Substitutions in an antibody Fv against a Sulfoacidibacillus stress-response A/B barrel domain-containing protein

The target is a stress-response A/B barrel domain-containing protein from Sulfoacidibacillus.

Target sequence (residues cited without a prefix): MVEHVVLIKWKADVSEAEKQHLLESLKALRDQIEGIQELRVGHNFSARSLGYDAGLVVTFADVESLSSYGPHPLHQKVAVRLNQAADLLALDFHPL

Starting Fv (H: for heavy, L: for light, each numbered sequentially): VH: QVQLQQSGPGLVKPSGTLSLTCAVSGASINVGLVWSWVRQSPGRGLEWIGGIYPNLVTLYSPSLKSRVTMSVDQPKNQFSLHLTSVTAADTAVYYCARTEVGGDYWGQGTLVTVSS VL: DIQLTQSPSSLSVSVGDRVTITCRASQAIKKSLAWYQQKPGKAPKLLLYAADELQSGVPSRFSGSGSGTDFTLTISSLQPEDFATYYCQHVGKLYFFGGGTKVEIK

Modelled complex:
Amino acid sequence: MVEHVVLIKWKADVSEAEKQHLLESLKALRDQIEGIQELRVGHNFSARSLGYDAGLVVTFADVESLSSYGPHPLHQKVAVRLNQAADLLALDFHPL
Amino acid sequence: QVQLQQSGPGLVKPSGTLSLTCAVSGASINVGLVWSWVRQSPGRGLEWIGGIYPNLVTLYSPSLKSRVTMSVDQPKNQFSLHLTSVTAADTAVYYCARTEVGGDYWGQGTLVTVSS
Amino acid sequence: DIQLTQSPSSLSVSVGDRVTITCRASQAIKKSLAWYQQKPGKAPKLLLYAADELQSGVPSRFSGSGSGTDFTLTISSLQPEDFATYYCQHVGKLYFFGGGTKVEIK
């Protein structure tokens, strides 16, 4: 089991409509890409977040499924726009 | 501009090892995409052999897994195919390739003939 | 292991015809399917990705559909340059091709 975590910090000029569109696009990937066991995305409500505004958590069965997720064309389409709109921090781990 | 240039011998003896190299320019092999080998034999269609995935993970077609290895030379920005114990059934045109949103890139193709 | 079955294996058509090629996956693959065109002596060319997304530079007469096990490639009005063999490909953990469909222009 692999957990893929992405923290999202929006850039200053990004509209609320664009933010919502990108989060909805990330959510939709669950139904479009094979090998996703779970996918959750949401807005941060914690004060101790170092300015991060949203989070994405994706669960995969194995490293190979994570490795095939990144290059998937639909993920890349969202990821290009997301990188233009936000600063991202990513972490991958095997649950203890 | 991404370019894929293939090299390697076009003739291999039965039971020998087929070895091909793909030199990549205009992109780094570890940019989060899949770098593949694909072949096409007479009387058969396209067959995916295997790929280099992000973080240099290698995955192979189950039908070839026991005879195939792939490797990356990061300093040279090249990736290679090795197929062991070849027979006439391995005679094909071999391509290296990468596909992404907005473009797909293929090597020039190498005809490899397995013959005594 | 995913198997892709293309049909028909070949067809003969006239310029201007609407052409439909099918690809059936042995189990559901969502939208993880690509379509390629290959002309004799050349490397394959990507036409569509994610079942229905048109690759840059590909004419709009090409379209795709499907989101499970049954996928189609449609050429709305066949042109002389569309003589080729067409392949579907599952773009999942592994990358399997279908058997191909040869389109011959009458």

Every structure and effect described here is computed rather than measured.

1. With H:L33I, the modelled complex seems about as tightly bound as the starting one. H:L33, in CDR-H1, grazes target P71 and Q76, while isoleucine reaches only P71. Moving the branch of such a lightly engaged side chain probably changes little, and the starting design stays.

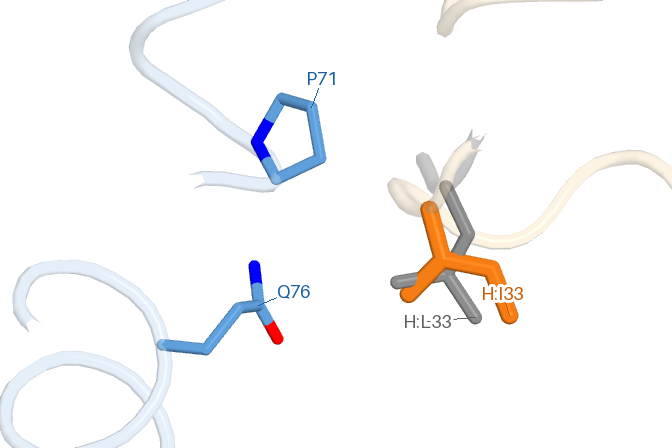
H:L33I near P71 and Q76, with the old side chain gray, the new one orange and target residues blue. Here and below, any dashes link polar atoms that lie close in one sampled model; the description keeps to bonds found in a majority of the models.

2. The H:L59I substitution is predicted to be roughly neutral for affinity. Leucine and isoleucine at this CDR-H2 position both rest against E64, which suggests that either aliphatic shape can serve. Leucine is kept.

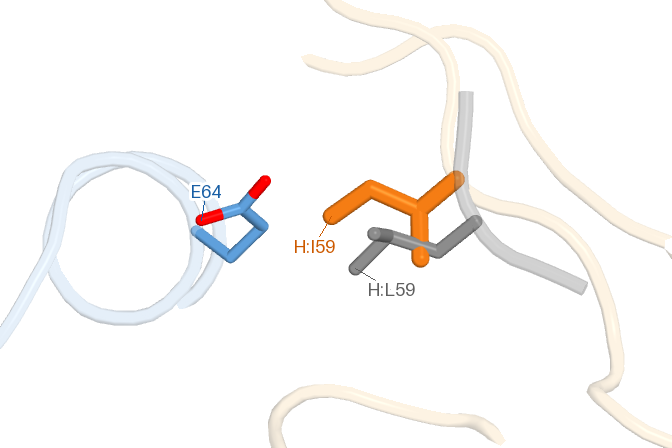
H:L59I beside target E64.

3. The affinity of the H:Y53F + L:I29S + L:S32R + L:A50G mutant is estimated to be far lower than that of the starting design. Originally, H:Y53 lies against S67 and S68, L:I29 against E34 and L:A50 against L74, while L:S32 hydrogen-bonds to E34 and H72. The mutant cannot be placed reliably on the target, so its contacts are unknown. Arginine may crowd the serine's site while the smaller replacements give up packing, but no single substitution can be blamed. All are dropped.

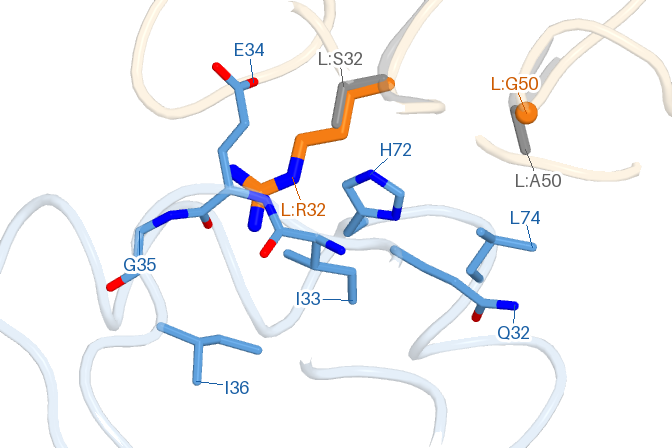
L:S32R and L:A50G superimposed on the earlier pose, near target Q32, E34, H72 and L74.

4. Once L:K31Q is made, the predicted interaction is strengthened. L:K31, in CDR-L1, brushes Q32 and L74, and glutamine brushes only Q32. Elsewhere, L:I29 loses its packing against E34, as does L:K93 against S65. The substitution removes a positive charge at the edge of the interface, but the contacts do not explain the gain. This becomes the best design so far.

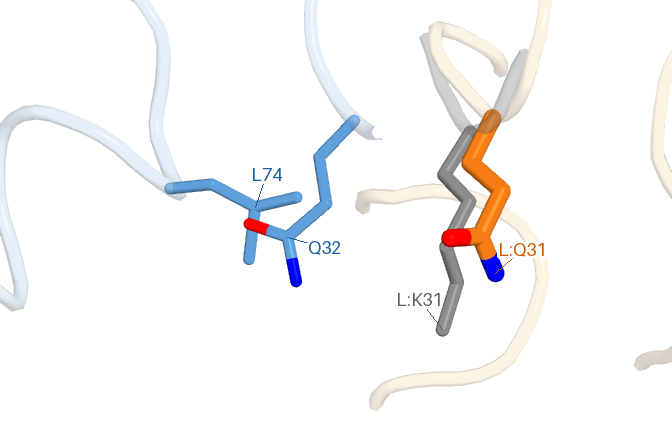
L:K31Q with target Q32 and L74.

5. For H:L33V + L:S32A, the computed verdict is an improvement. The shorter H:V33 has no persistent target contact, where leucine grazed P71 and Q76. In CDR-L1, L:A32 gives up serine's hydrogen bonds to E34 and H72 and just skims H72 and L74. Packing of H:V101 against P73 and of L:A50 against L74 also disappears. These losses offer no direct explanation, though a partly buried hydroxyl can cost more to strip of water than its hydrogen bonds repay. Both substitutions are carried forward.

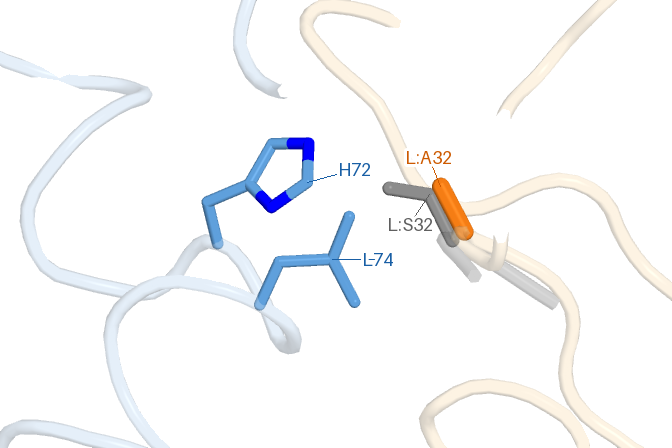
L:S32A near target H72 and L74, with the previous binder overlaid on the new pose.

6. With H:D104N, the complex is predicted to hold together about as tightly as the best design so far. Neither aspartate nor asparagine at this CDR-H3 position keeps contact with the target, so the charge here probably matters little. The substitution is not kept.

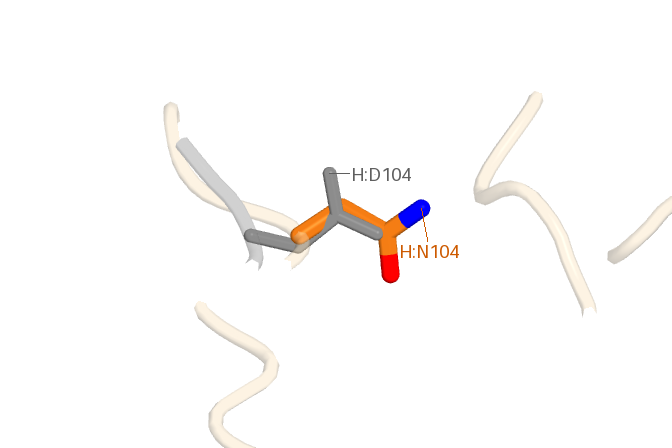
H:D104N, with no target residue close enough to draw.

7. The H:V33L substitution has little effect on computed affinity. Restoring leucine recovers a light touch on P71, and L:K30 gains a hydrogen bond to the backbone of D31. Since undoing the heavy-chain half of mutant 5 costs so little, L:S32A probably supplied that gain. The best design so far retains H:V33.

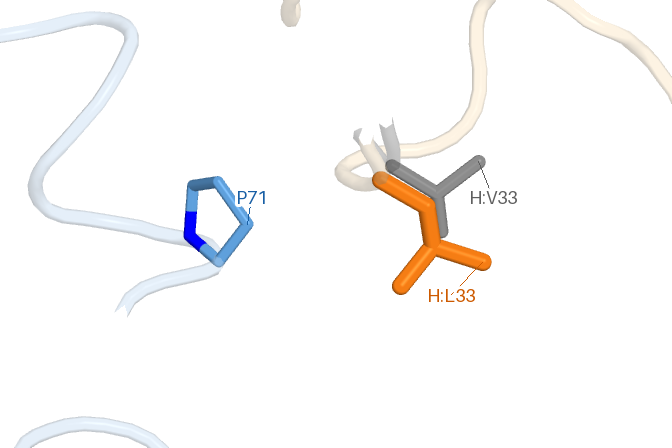
H:V33L beside target P71.

8. The H:I29S mutant's affinity is estimated to be close to that of the best design so far. This CDR-H1 position makes no lasting target contact with either side chain. The salt bridge from L:K93 to D62 is lost, hinting that it is not essential by itself. Isoleucine stays.

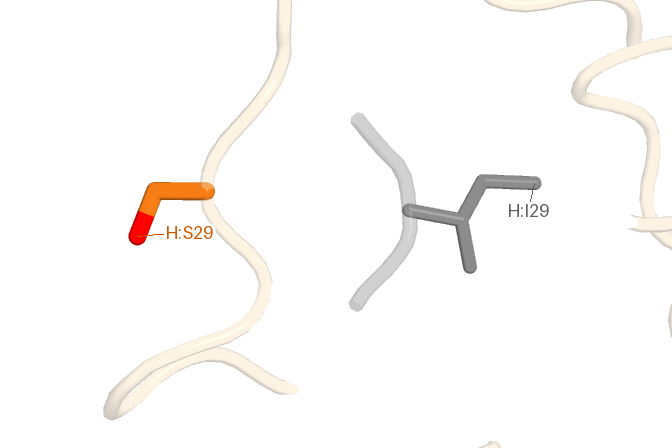
H:I29S, with the previous binder overlaid on the new pose and no target residue near enough to show.

9. Once H:V57N + L:A32Y is introduced, the predicted interaction is severely undermined. Beforehand, H:V57 in CDR-H2 sits against S67 and L:A32 skims H72 and L74; afterwards, no dependable binding pose emerges. As in mutant 3, a bulky residue at light-chain position 32 accompanies a large loss, suggesting limited room there. Replacing a nonpolar valine with asparagine could also contribute. Neither substitution is kept.

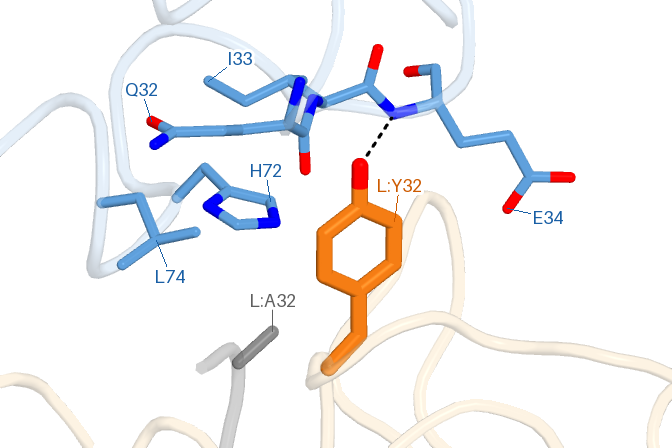
L:A32Y among target Q32, I33, E34, H72 and L74.

10. The prediction for H:Y53M + H:L59H amounts to a major setback. Methionine keeps tyrosine's contact with S67 but not S68, while histidine still lies against E64 and adds a hydrogen bond to it. The binder shifts, bringing H:L56 against V63 and letting the H:V101 backbone hydrogen-bond to Q76. Meanwhile, H:P54 loses its backbone hydrogen bond to S67 and its packing against P71, and the salt bridge from L:K93 to D62 breaks. The original pair plausibly seats CDR-H2 better, and it is retained.

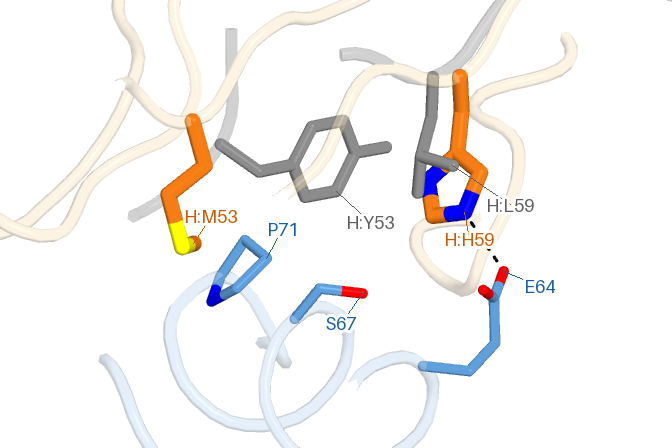
H:Y53M + H:L59H near target E64, S67 and P71, with the previous binder overlaid on the new pose.

11. With L:D52R + L:G92S, the modelled complex seems far more loosely bound. L:D52 in CDR-L2 lightly touches K77, whereas arginine has no stable contact and may be repelled by that lysine. In CDR-L3, L:G92 grazes H72, and its replacement hydrogen-bonds to E34. Serine might nonetheless strain a loop that suits glycine, so either substitution could be responsible. Both are discarded.

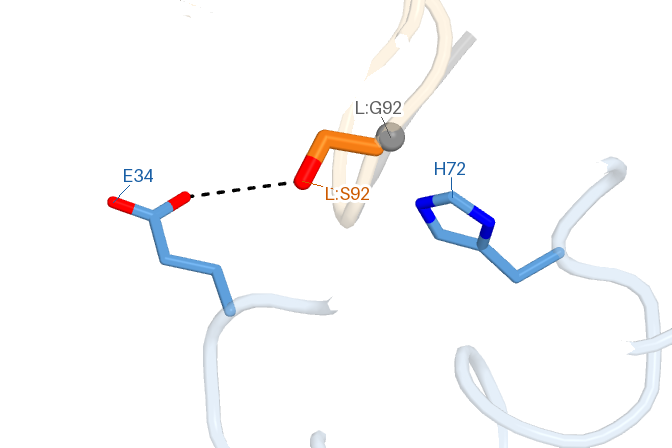
L:G92S with target E34 and H72.

12. The L:Q31K + L:Y95R substitutions reduce predicted affinity. Glutamine and lysine both brush L74 here. In CDR-L3, L:Y95 has no consistent target contact, while arginine hydrogen-bonds to the P71 backbone. The loss fits with reversing the gain of mutant 4, although removing an aromatic residue near the junction of the two variable domains may also matter. The best design so far is unchanged.

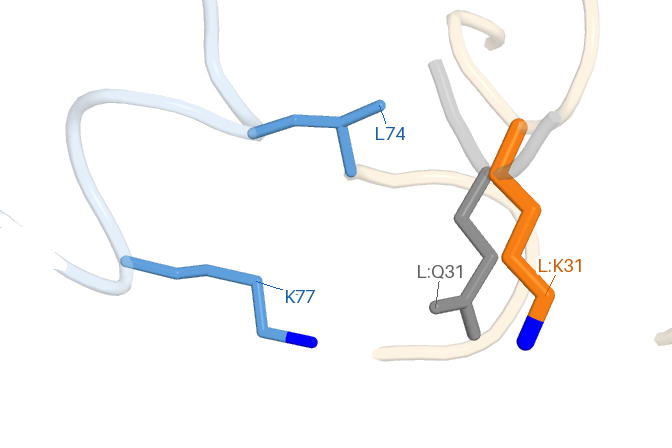
L:Q31K near target L74 and K77.

13. The estimated affinity of the H:V101L mutant is similar to that of the best design so far. Both side chains at this CDR-H3 position lean on Q76, so leucine's extra reach apparently finds nothing more in this setting. Valine stays.

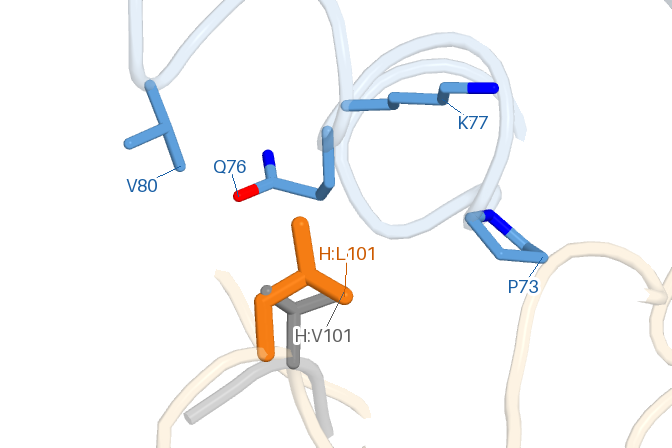
H:V101L with target P73, Q76, K77 and V80.

14. Once H:G32L + H:Y53R is made, the computed interaction is greatly weakened. H:G32 in CDR-H1 only grazed P71, but leucine lies against L88 and A90, with the binder in a different pose. H:R53 merely skims G70 and P71, where tyrosine covered S67 and S68. Added bulk at the glycine, loss of the ring, or both may disfavor the earlier placement. Neither is carried forward.

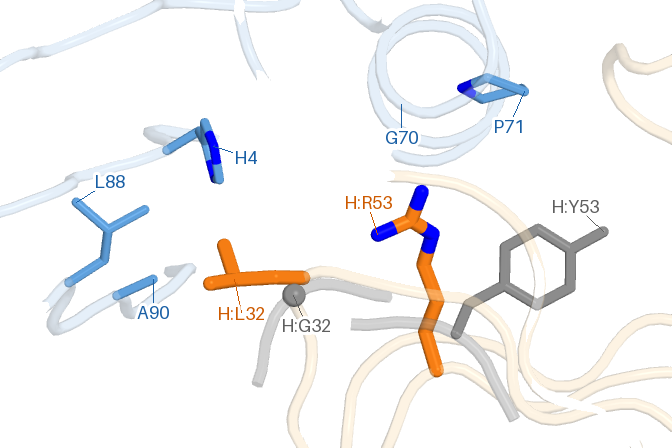
H:G32L + H:Y53R with target H4, G70, P71, L88 and A90, the previous binder overlaid on the new pose.

15. For H:V33L + H:W35Q + H:L59I + H:V101L, the predicted result is an improvement. Unlike the valine it replaces, H:L33 settles against G70, P71 and Q76. H:L101 extends from Q76 to A79, V80 and N83, a partly nonpolar helix face suited to leucine, and H:I59 keeps the E64 contact. H:Y53 trades S68 for P71, H:V57 gains V63 and L:Y49 gains Q76, while H:P54 loses its contacts with S67 and P71. The three aliphatic substitutions were each about neutral alone, H:L59I on the starting design. H:W35Q has no sustained target contact before or after and may let the loops reseat, but it is never tested alone, so credit belongs to the combination. All four are kept.

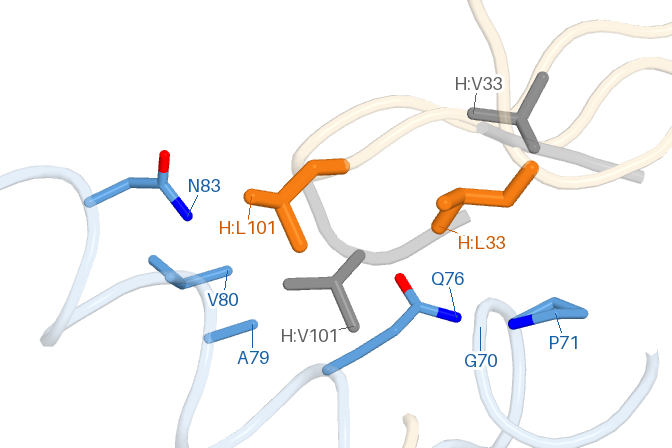
H:V101L and H:V33L with target G70, P71, Q76, A79, V80 and N83, the previous binder overlaid on the new pose.

Mutant 15 is the best design overall, with a confidently modelled interface and far better predicted binding than the start. It carries H:W35Q + H:L59I + H:V101L + L:K31Q + L:S32A, with H:L33 back to its original identity.

Final Fv: VH: QVQLQQSGPGLVKPSGTLSLTCAVSGASINVGLVQSWVRQSPGRGLEWIGGIYPNLVTIYSPSLKSRVTMSVDQPKNQFSLHLTSVTAADTAVYYCARTELGGDYWGQGTLVTVSS VL: DIQLTQSPSSLSVSVGDRVTITCRASQAIKQALAWYQQKPGKAPKLLLYAADELQSGVPSRFSGSGSGTDFTLTISSLQPEDFATYYCQHVGKLYFFGGGTKVEIK

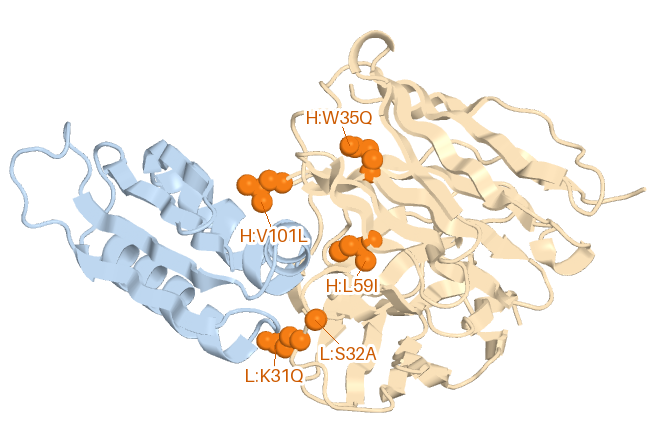
The final complex, with the target pale blue, the binder pale orange and side chains that differ from the start as orange spheres.

The predictions favor a binder that lays nonpolar side chains along the mostly helical stretch from V63 to N83. Leucines serve at H:L33, over G70, P71 and Q76, and at H:L101, over Q76, A79, V80 and N83, though their broader packing appears only in the combination containing H:Q35. CDR-H2 supplies aromatic H:Y53 against S67 and P71, and aliphatic H:V57 and H:I59 around V63 and E64.

On the light chain, the favored design pairs acidic L:D52 and L:E53 with K77, and basic L:K93 with D62. L:Y49, L:A50 and L:V91 cover the patch formed by P73, Q76 and K77, while L:K30 rests against Q32. Neutral glutamine is preferred to lysine at L:Q31, and a small nonpolar side chain appears best at L:A32.

The predictions argue against bulk at L:A32 or H:G32, replacement of H:Y53, and a positive charge facing K77, although each warning comes from mutants with several substitutions. They also give little reason to chase hydrogen bonds for their own sake: mutants 10, 11 and 12 all form new ones and still lose predicted affinity.